Scientist: The target is a Mycoplasma thioredoxin family protein: MIHNDLTKQDVFSFLDNSKGVKLLVFYTDWCGPCKMLYANTLTELDQKDNVEILRVNIDKNRDFAREMNITSIPYIQIYKDAKYVTALSGYLPYSELKSVLDKVSKE

The starting design is a nanobody: QVQLVESGGGVVQPGRSLRLSCAASGFVSDNELMGWYRQAPGKQRELVASIIAALGLTNYADSVKGRFTISRDNSKNTMYLQMNSLKPEDTAVYYCATGGGVSLDGSPREHWGQGTQVTVSS

Predicted structure:
Amino acid sequence: MIHNDLTKQDVFSFLDNSKGVKLLVFYTDWCGPCKMLYANTLTELDQKDNVEILRVNIDKNRDFAREMNITSIPYIQIYKDAKYVTALSGYLPYSELKSVLDKVSKE
Amino acid sequence: QVQLVESGGGVVQPGRSLRLSCAASGFVSDNELMGWYRQAPGKQRELVASIIAALGLTNYADSVKGRFTISRDNSKNTMYLQMNSLKPEDTAVYYCATGGGVSLDGSPREHWGQGTQVTVSS
């Protein structure tokens, strides 16, 4: 499931006591690579891999973006069982992000 | 700004090896996908190999698996492509690239090198 336009509070509500792997993706509407990530990579992950995807528009959530030290977009954080695991910076095609998720799921 | 400079290309006989280098000026995060791409005349650019250093995760095109090895030396800010058992089909201009994002001010973070020619011929 892809959840768009989330706030900081929404993100914490989704993550609190959650199970499984979740992606937290920071983006803007003007960001070309963010649009490519959504259309090509996140859509395919949603269809094939039962990954919950939380999207935060930083132009609407500037304080949250500052707290998270976001300096470039897209920025992808990976959580497993409510715990931060790692982050990825920039565009990744489906096969690359899927490989990362497979690695995170095994560890 | 990050600048990428490829080196190590050349003309070699089939079965020989080459090592390509991609020196980066400026910071490239360990969390960023880096890759080697190639473009043969009249063909589209294709991914050859990729690395995400923070995860030790590498991927290869099927056509190069077992022959090519990508690596990154963060202390030298340099990415490498070891190309063994070269074939005429590997003839192309090879490019290194980073990222695929933008800074918050709109500046692109996708960076490409100028390319280095690899020619494999008898």
């Amino acid at each position: 499931m892809i959840h768009n336009d989330l706030t900081k509070q929404d993100v914490f509500s989704f993550l609190d006591n959650s199970k499984g792997v979740k992606l937290l993706v920071f983006y803007t509407d003007w960001c070309g690579p963010c649009k490519m990530l959504y259309a090509n990579t996140l859509t395919e992950l949603d269809q094939k891999d039962n990954v919950e995807i939380l999207r935060v528009n930083i132009d609407k959530n500037r304080d949250f973006a500052r707290e998270m030290n976001i300096t470039s977009i897209p920025y992808i954080q990976i959580y497993k069982d409510a715990k931060y695991v790692t982050a990825l910076s920039g565009y990744l095609p489906y096969s690359e992000l899927k490989s990362v998720l497979d690695k995170v799921s095994k560890e | 700004q990050v600048q990428l400079v490829e080196s190590g290309g050349g003309v070699v006989q089939p079965g020989r090896s080459l090592r390509l280098s991609c020196a980066a000026s400026g910071f490239v995060s360990d969390n960023e996908l880096m890759g080697w791409y190639r473009q043969a005349p009249g063909k589209q650019r294709e991914l050859v190999a990729s690395i995400i250093a923070a995860l030790g995760l590498t991927n290869y095109a099927d056509s190069v698996k077992g022959r090519f090895t990508i690596s990154r030396d963060n202390s030298k800010n340099t990415m490498y492509l070891q190309m063994n058992s070269l074939k005429p089909e590997d003839t192309a201009v090879y490019y290194c690239a980073t990222g695929g994002g933008v800074s918050l001010d709109g500046s692109p973070r996708e960076h490409w090198g100028q390319g280095t020619q690899v020619t494999v011929s008898s």

With each chain numbered sequentially, how does it sit?

Colleague: The structures, and whether a mutation strengthens, weakens or preserves binding, are computed rather than measured. CDR1 lies along a target strand, where binder Asn31 pairs backbones with Ser89. CDR2 meets that strand and the target helix bearing Glu96, Ser99, Val100 and Lys103. In CDR3, Gly100, Val102 and Leu104 make backbone hydrogen bonds to the target's loops at Tyr91, Ile73 and Thr71, respectively.

Scientist: Is predicted binding lower or higher after the binder mutations p.Leu55Asp/p.Gly101Ala?

Colleague: Far lower, with no reliable pose. Leu55 in CDR2 originally rests against target Thr86, Val100 and Lys103, while Gly101 in CDR3 skims the loops around target Pro74. Burying a charge or crowding those loops could each be responsible.

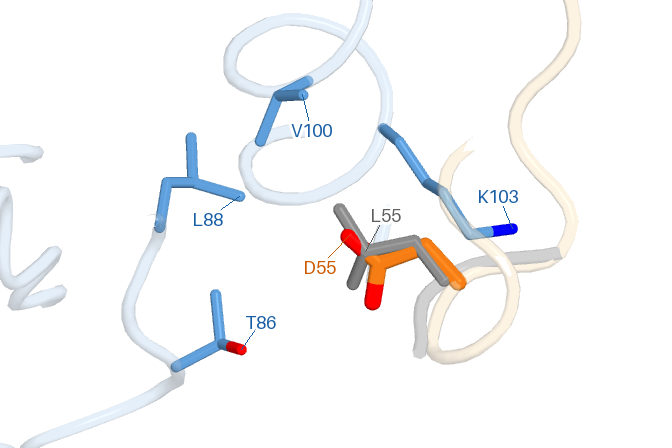
The p.Leu55Asp change is overlaid on the earlier pose near target Thr86, Val100 and Lys103, with the old side chain gray, the new one orange and target residues blue. Each close-up shows one of several predicted models, with close polar atoms joined by dashes; the text counts only contacts that most of the models share.

Scientist: Would p.Gly99Ala leave the nanobody binding any differently?

Colleague: Yes, more strongly in the prediction. Gly99 in CDR3 only grazes target Tyr91, whereas alanine settles against target Gly90, its methyl perhaps filling a small gap. This becomes the working design.

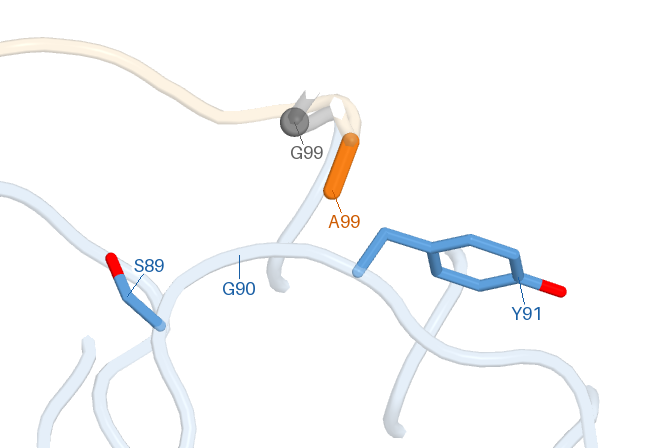
Binder p.Gly99Ala is shown with target Ser89, Gly90 and Tyr91.

Scientist: Does p.Ser103Asp/p.Leu104Ala retain, exceed or fall short of the working design's binding?

Colleague: It is predicted to fall short. In CDR3, position 103 stays marginal to the interface. Ala104 keeps the backbone bond and contact with target Thr71 but loses leucine's reach to Ile58 and Ile73. Lost hydrophobic contact is the likely cost, though the aspartate may contribute.

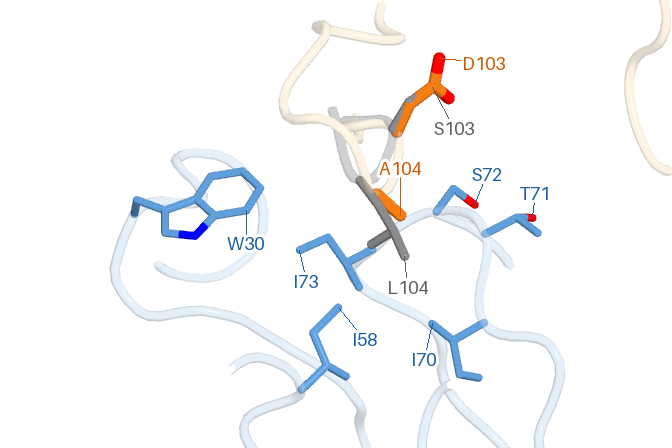
Binder p.Ser103Asp/p.Leu104Ala is shown with target Trp30, Ile58, Thr71 and Ile73.

Scientist: Is binding lower or higher after p.Ile52Trp?

Colleague: Far lower, by prediction. Ile52 in CDR2 leans on target Leu88, and the variant has no dependable pose. The indole may be too bulky for this hydrophobic site.

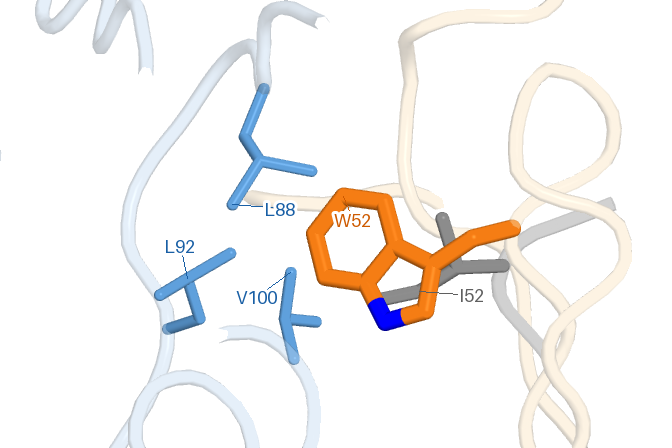
Binder p.Ile52Trp appears beside target Leu88, Leu92 and Val100.

Scientist: Would p.Asn31Glu/p.Glu32Gln bind any differently?

Colleague: Yes, it is expected to bind more strongly, and both CDR1 mutations join the working design. Glu31 keeps the contacts with target Ala87, Leu88 and Ser89, and its longer side chain reaches Tyr75 to pack and hydrogen-bond. Binder residue 32 only brushes Ser89 before and after, and binder Ala99 loses its Gly90 contact. The new bond is a plausible explanation, but neither mutation is isolated.

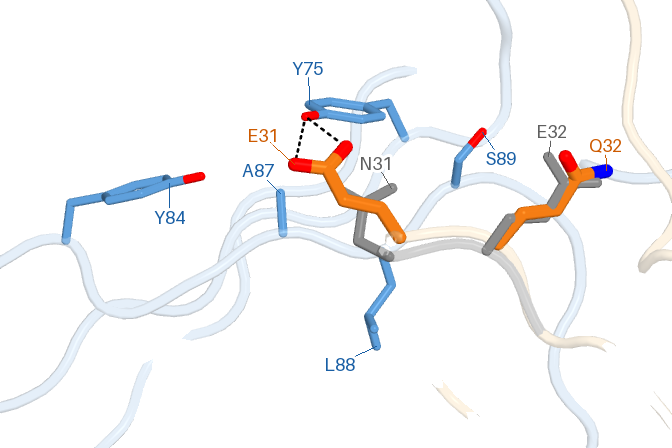
Binder p.Asn31Glu/p.Glu32Gln appears with target Tyr75, Ala87, Leu88 and Ser89.

Scientist: Does p.Leu57Arg/p.Ala99Arg retain, exceed or fall short of that binding?

Colleague: It falls far short in the prediction. In CDR2, Arg57 trades leucine's packing against target Ser99 and Val100 for a hydrogen bond to that serine. Binder Arg99 gains contact with target Tyr91. Uncovering the helix may be costly, as may either added charge.

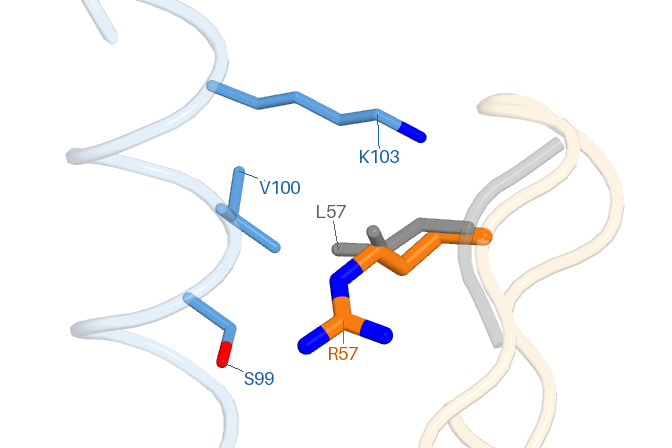
Binder p.Leu57Arg is drawn with target Ser99, Val100 and Lys103.

Scientist: Is modelled binding lower or higher after p.Glu31Tyr?

Colleague: Lower. Tyrosine preserves CDR1's contacts along the target strand but loses both the packing and the hydrogen bond with target Tyr75. A flexible carboxylate probably meets that hydroxyl more easily than a rigid ring does.

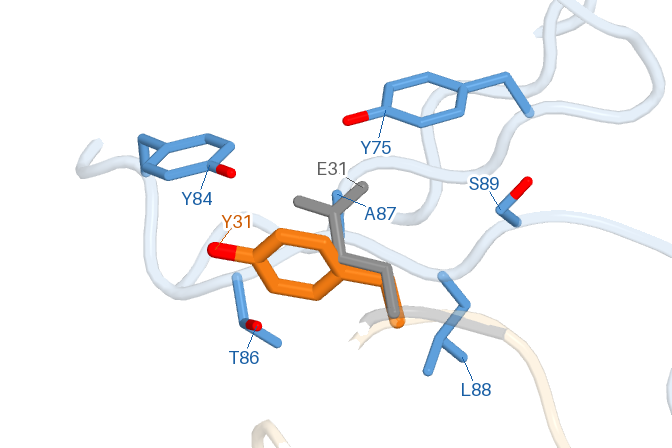
Binder p.Glu31Tyr is drawn with target Tyr75, Ala87, Leu88 and Ser89.

Scientist: Would p.Ile52Phe/p.Gly100Tyr bind any differently from the working design?

Colleague: Yes, more weakly, as computed. Phe52 adds target Thr86 and Val100 to its Leu88 contact. Tyr100 keeps the backbone bond to target Tyr91 and reaches Pro33 and Met36. However, binder Glu31 loses target Leu88, and binder Leu55 loses target Val100, suggesting that one or both rings disturb the surrounding fit.

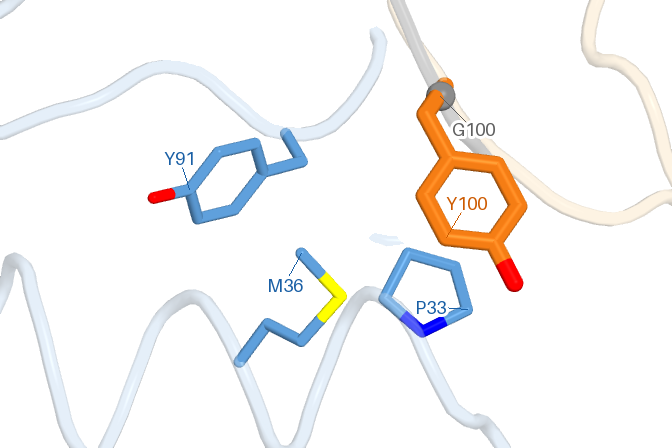
Binder p.Gly100Tyr is shown with target Pro33, Met36 and Tyr91.

Scientist: Does p.Asn59Tyr match, exceed or fall short of the working design?

Colleague: Its predicted binding falls far short. In the working design, Asn59 of CDR2 hydrogen-bonds to Glu96 and Ser99 on the target helix. The variant yields no trustworthy pose, but a large ring presumably cannot stand in for that compact amide.

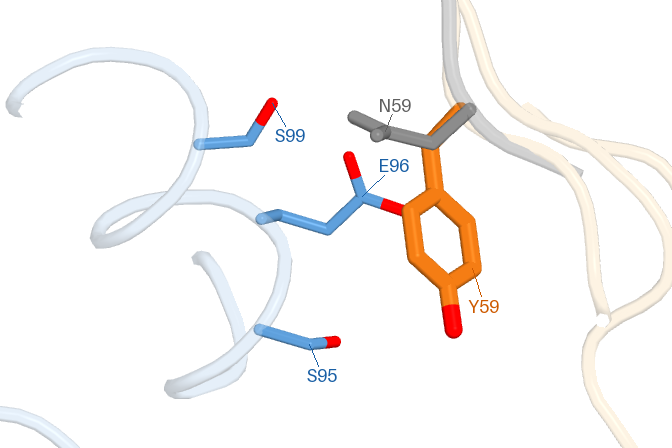
Binder p.Asn59Tyr appears beside target Ser95, Glu96 and Ser99.

Scientist: Is binding lower or higher after p.Gln32Asn?

Colleague: Much lower, the prediction says. Gln32 in CDR1 hardly meets target Ser89, while the shorter asparagine gains a hydrogen bond to its backbone. The contacts don't explain the loss.

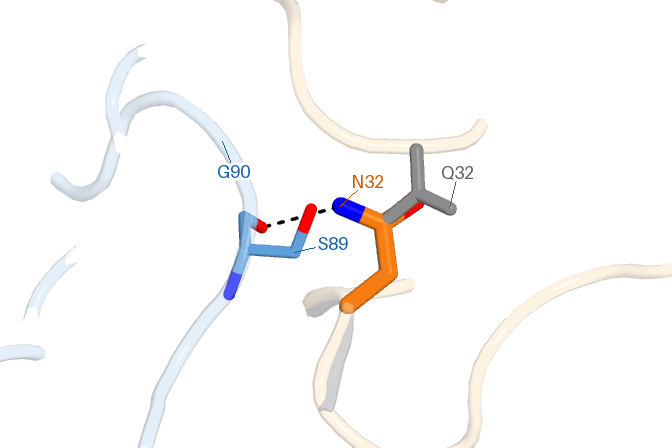
Binder p.Gln32Asn is drawn with target Ser89 and Gly90.

Scientist: Would p.Leu104Gln leave it binding any differently?

Colleague: Yes, far more weakly in the model. Like alanine, glutamine keeps the backbone bond to target Thr71 but gives up Ile58 and Ile73. This time the mutation stands alone, supporting the inference that those isoleucines need a sizeable nonpolar partner from CDR3.

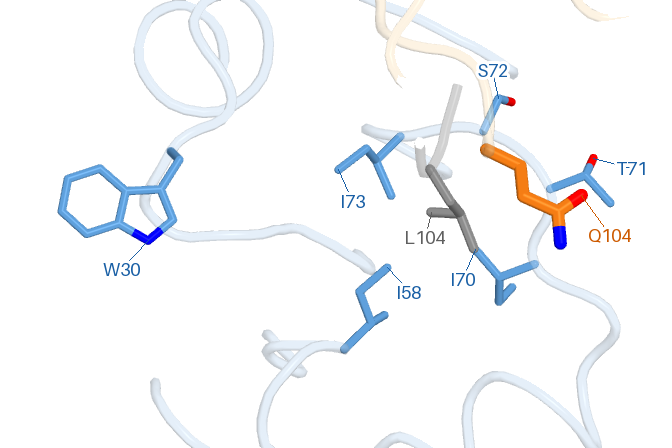
Binder p.Leu104Gln is shown with target Ile58, Thr71 and Ile73.

Scientist: Does p.Leu55Arg retain, exceed or fall short of the working design's binding?

Colleague: It is predicted to fall far short, with no convincing pose. Leucine offers a nonpolar surface to target Thr86, Val100 and Lys103. Both variants placing a charge here fare badly, which suggests that this CDR2 position needs hydrophobic packing.

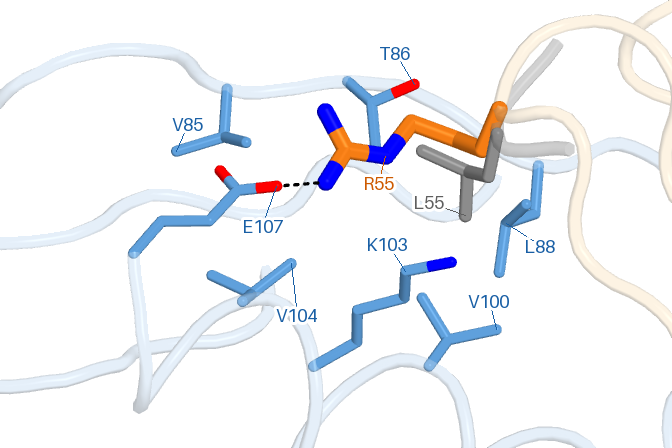
Binder p.Leu55Arg appears with target Thr86, Val100, Lys103 and Glu107.

Scientist: Is binding lower or higher after p.Glu31Asn/p.Val102Ile?

Colleague: Neither; it is computed to be essentially the same. Asn31 gives up target Tyr75 but hydrogen-bonds to the backbone of Ala87. In CDR3, Ile102 keeps target Trp30, Cys31 and the backbone bond to Ile73, while its packing shifts from Ile73 to Pro33. The mutations could each be neutral or could offset one another. The working design keeps Glu31 and Val102.

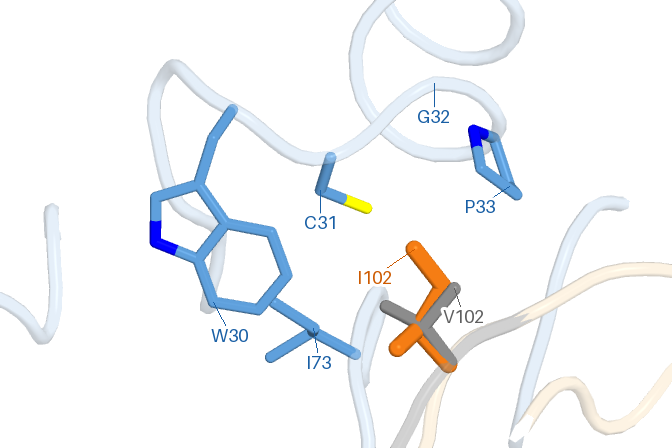
Binder p.Val102Ile is drawn with target Trp30, Cys31, Pro33 and Ile73.

Scientist: Would p.Ala99Gly bind any differently?

Colleague: No, essentially no differently in the prediction. Either residue only grazes target Tyr91. Alanine's earlier contact with target Gly90 is already gone, which may be why its methyl now matters little. Ala99 stays.

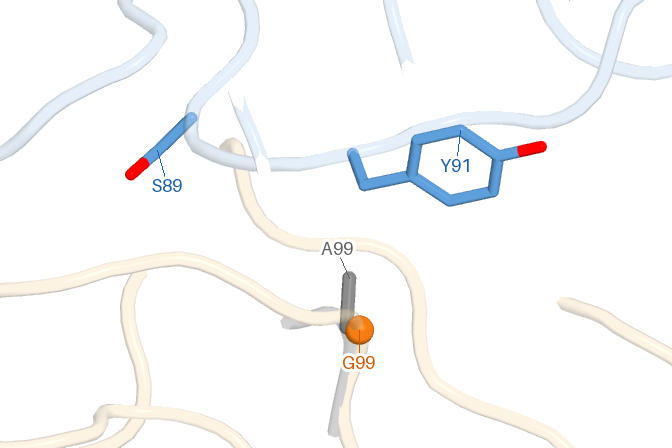
Binder p.Ala99Gly is shown beside target Ser89 and Tyr91.

Scientist: Does p.Ser29Asp/p.Gly56Asp retain, exceed or fall short of the working design's binding?

Colleague: It exceeds it, as modelled, and both mutations are carried forward. Neither original residue has a steady target contact. Asp29 in CDR1 now just brushes target Ser89, and Asp56 in CDR2 still has no lasting partner. Binder Leu33 gains contact with target Leu92, so an indirect effect on loop shape is possible, but the contacts single out neither aspartate.

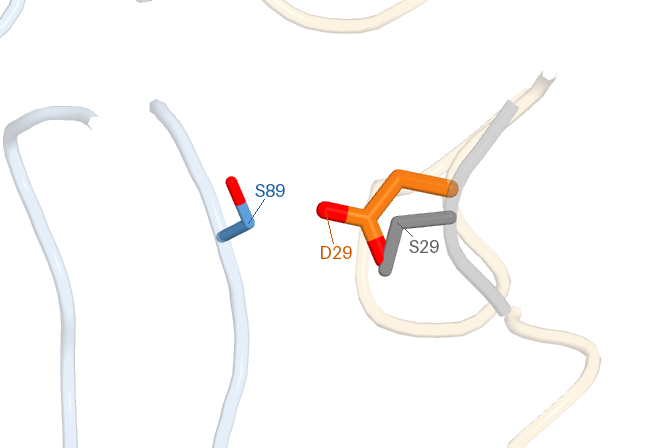
Binder p.Ser29Asp appears with target Ser89.

Scientist: Is predicted binding lower or higher after p.Leu33Arg/p.Ile52Val?

Colleague: Far lower. Arg33 in CDR1 keeps target Leu92 and Glu96, adds Pro93 and forms a salt bridge with Glu96. Val52 still meets target Leu88, as binder Leu55 now does, but binder Asn59 loses its bond to target Ser99. The salt bridge may not repay the cost of burying arginine, or the smaller valine may fit less snugly.

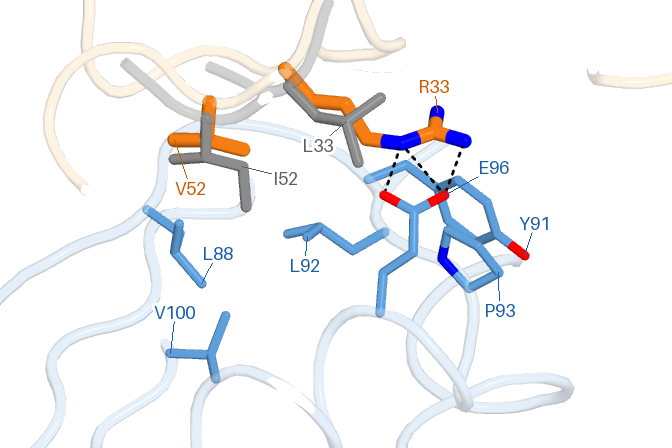
Binder p.Leu33Arg/p.Ile52Val is drawn with target Leu88, Leu92, Pro93 and Glu96.

Scientist: Would p.Ser50Pro leave it binding any differently?

Colleague: Yes, more weakly, by prediction. Ser50 in CDR2 hydrogen-bonds to target Glu96, whereas proline merely rests against it. Losing the donor probably hurts, and proline may also strain the backbone.

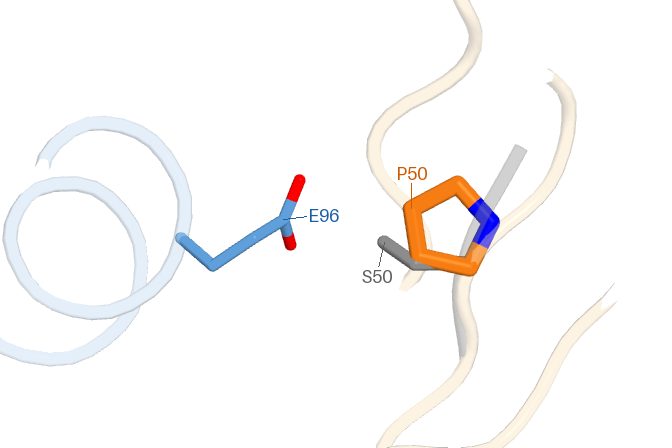
Binder p.Ser50Pro is shown with target Glu96.

Scientist: Which design comes out best overall?

Colleague: The one carrying p.Ser29Asp/p.Asn31Glu/p.Glu32Gln/p.Gly56Asp/p.Gly99Ala: QVQLVESGGGVVQPGRSLRLSCAASGFVDDEQLMGWYRQAPGKQRELVASIIAALDLTNYADSVKGRFTISRDNSKNTMYLQMNSLKPEDTAVYYCATAGGVSLDGSPREHWGQGTQVTVSS

It is predicted to bind far better than the start, with a confidently modelled interface. Its contacts also include framework Leu47 against target Glu96, and CDR3's Arg109, which lies against target Ser72 and hydrogen-bonds to Ser89.

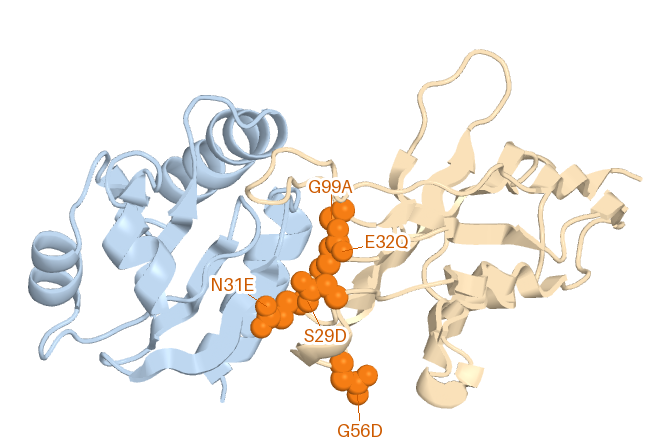
The whole final complex shows the target in pale blue and the binder in pale orange, with side chains that differ from the start as orange spheres.

Scientist: So what does this target want from a binder?

Colleague: The predictions favor backbone pairing through binder positions 31, 100, 102 and 104, supported by aliphatic side chains of moderate size. Leu33, Ile52, Leu55 and Leu57 cover the target surface around Leu88, Leu92 and Val100. Val102, or perhaps isoleucine, meets target Trp30, and Leu104 covers target Ile58 and Ile73.

They also favor compact hydrogen-bond donors, Ser50 and Asn59, facing target Glu96. In CDR1 they prefer Glu31, which reaches target Tyr75, together with Gln32. Binder position 99 suits alanine or glycine, and the variant pairing Asp29 with Asp56 is favored for unclear reasons.

They argue against charge at binder position 55, aromatic bulk at 31, 52 or 59, a small or polar residue at 104, asparagine at 32 and proline at 50. An added contact, even a salt bridge, does not ensure better predicted binding, especially when existing contacts are lost along with it.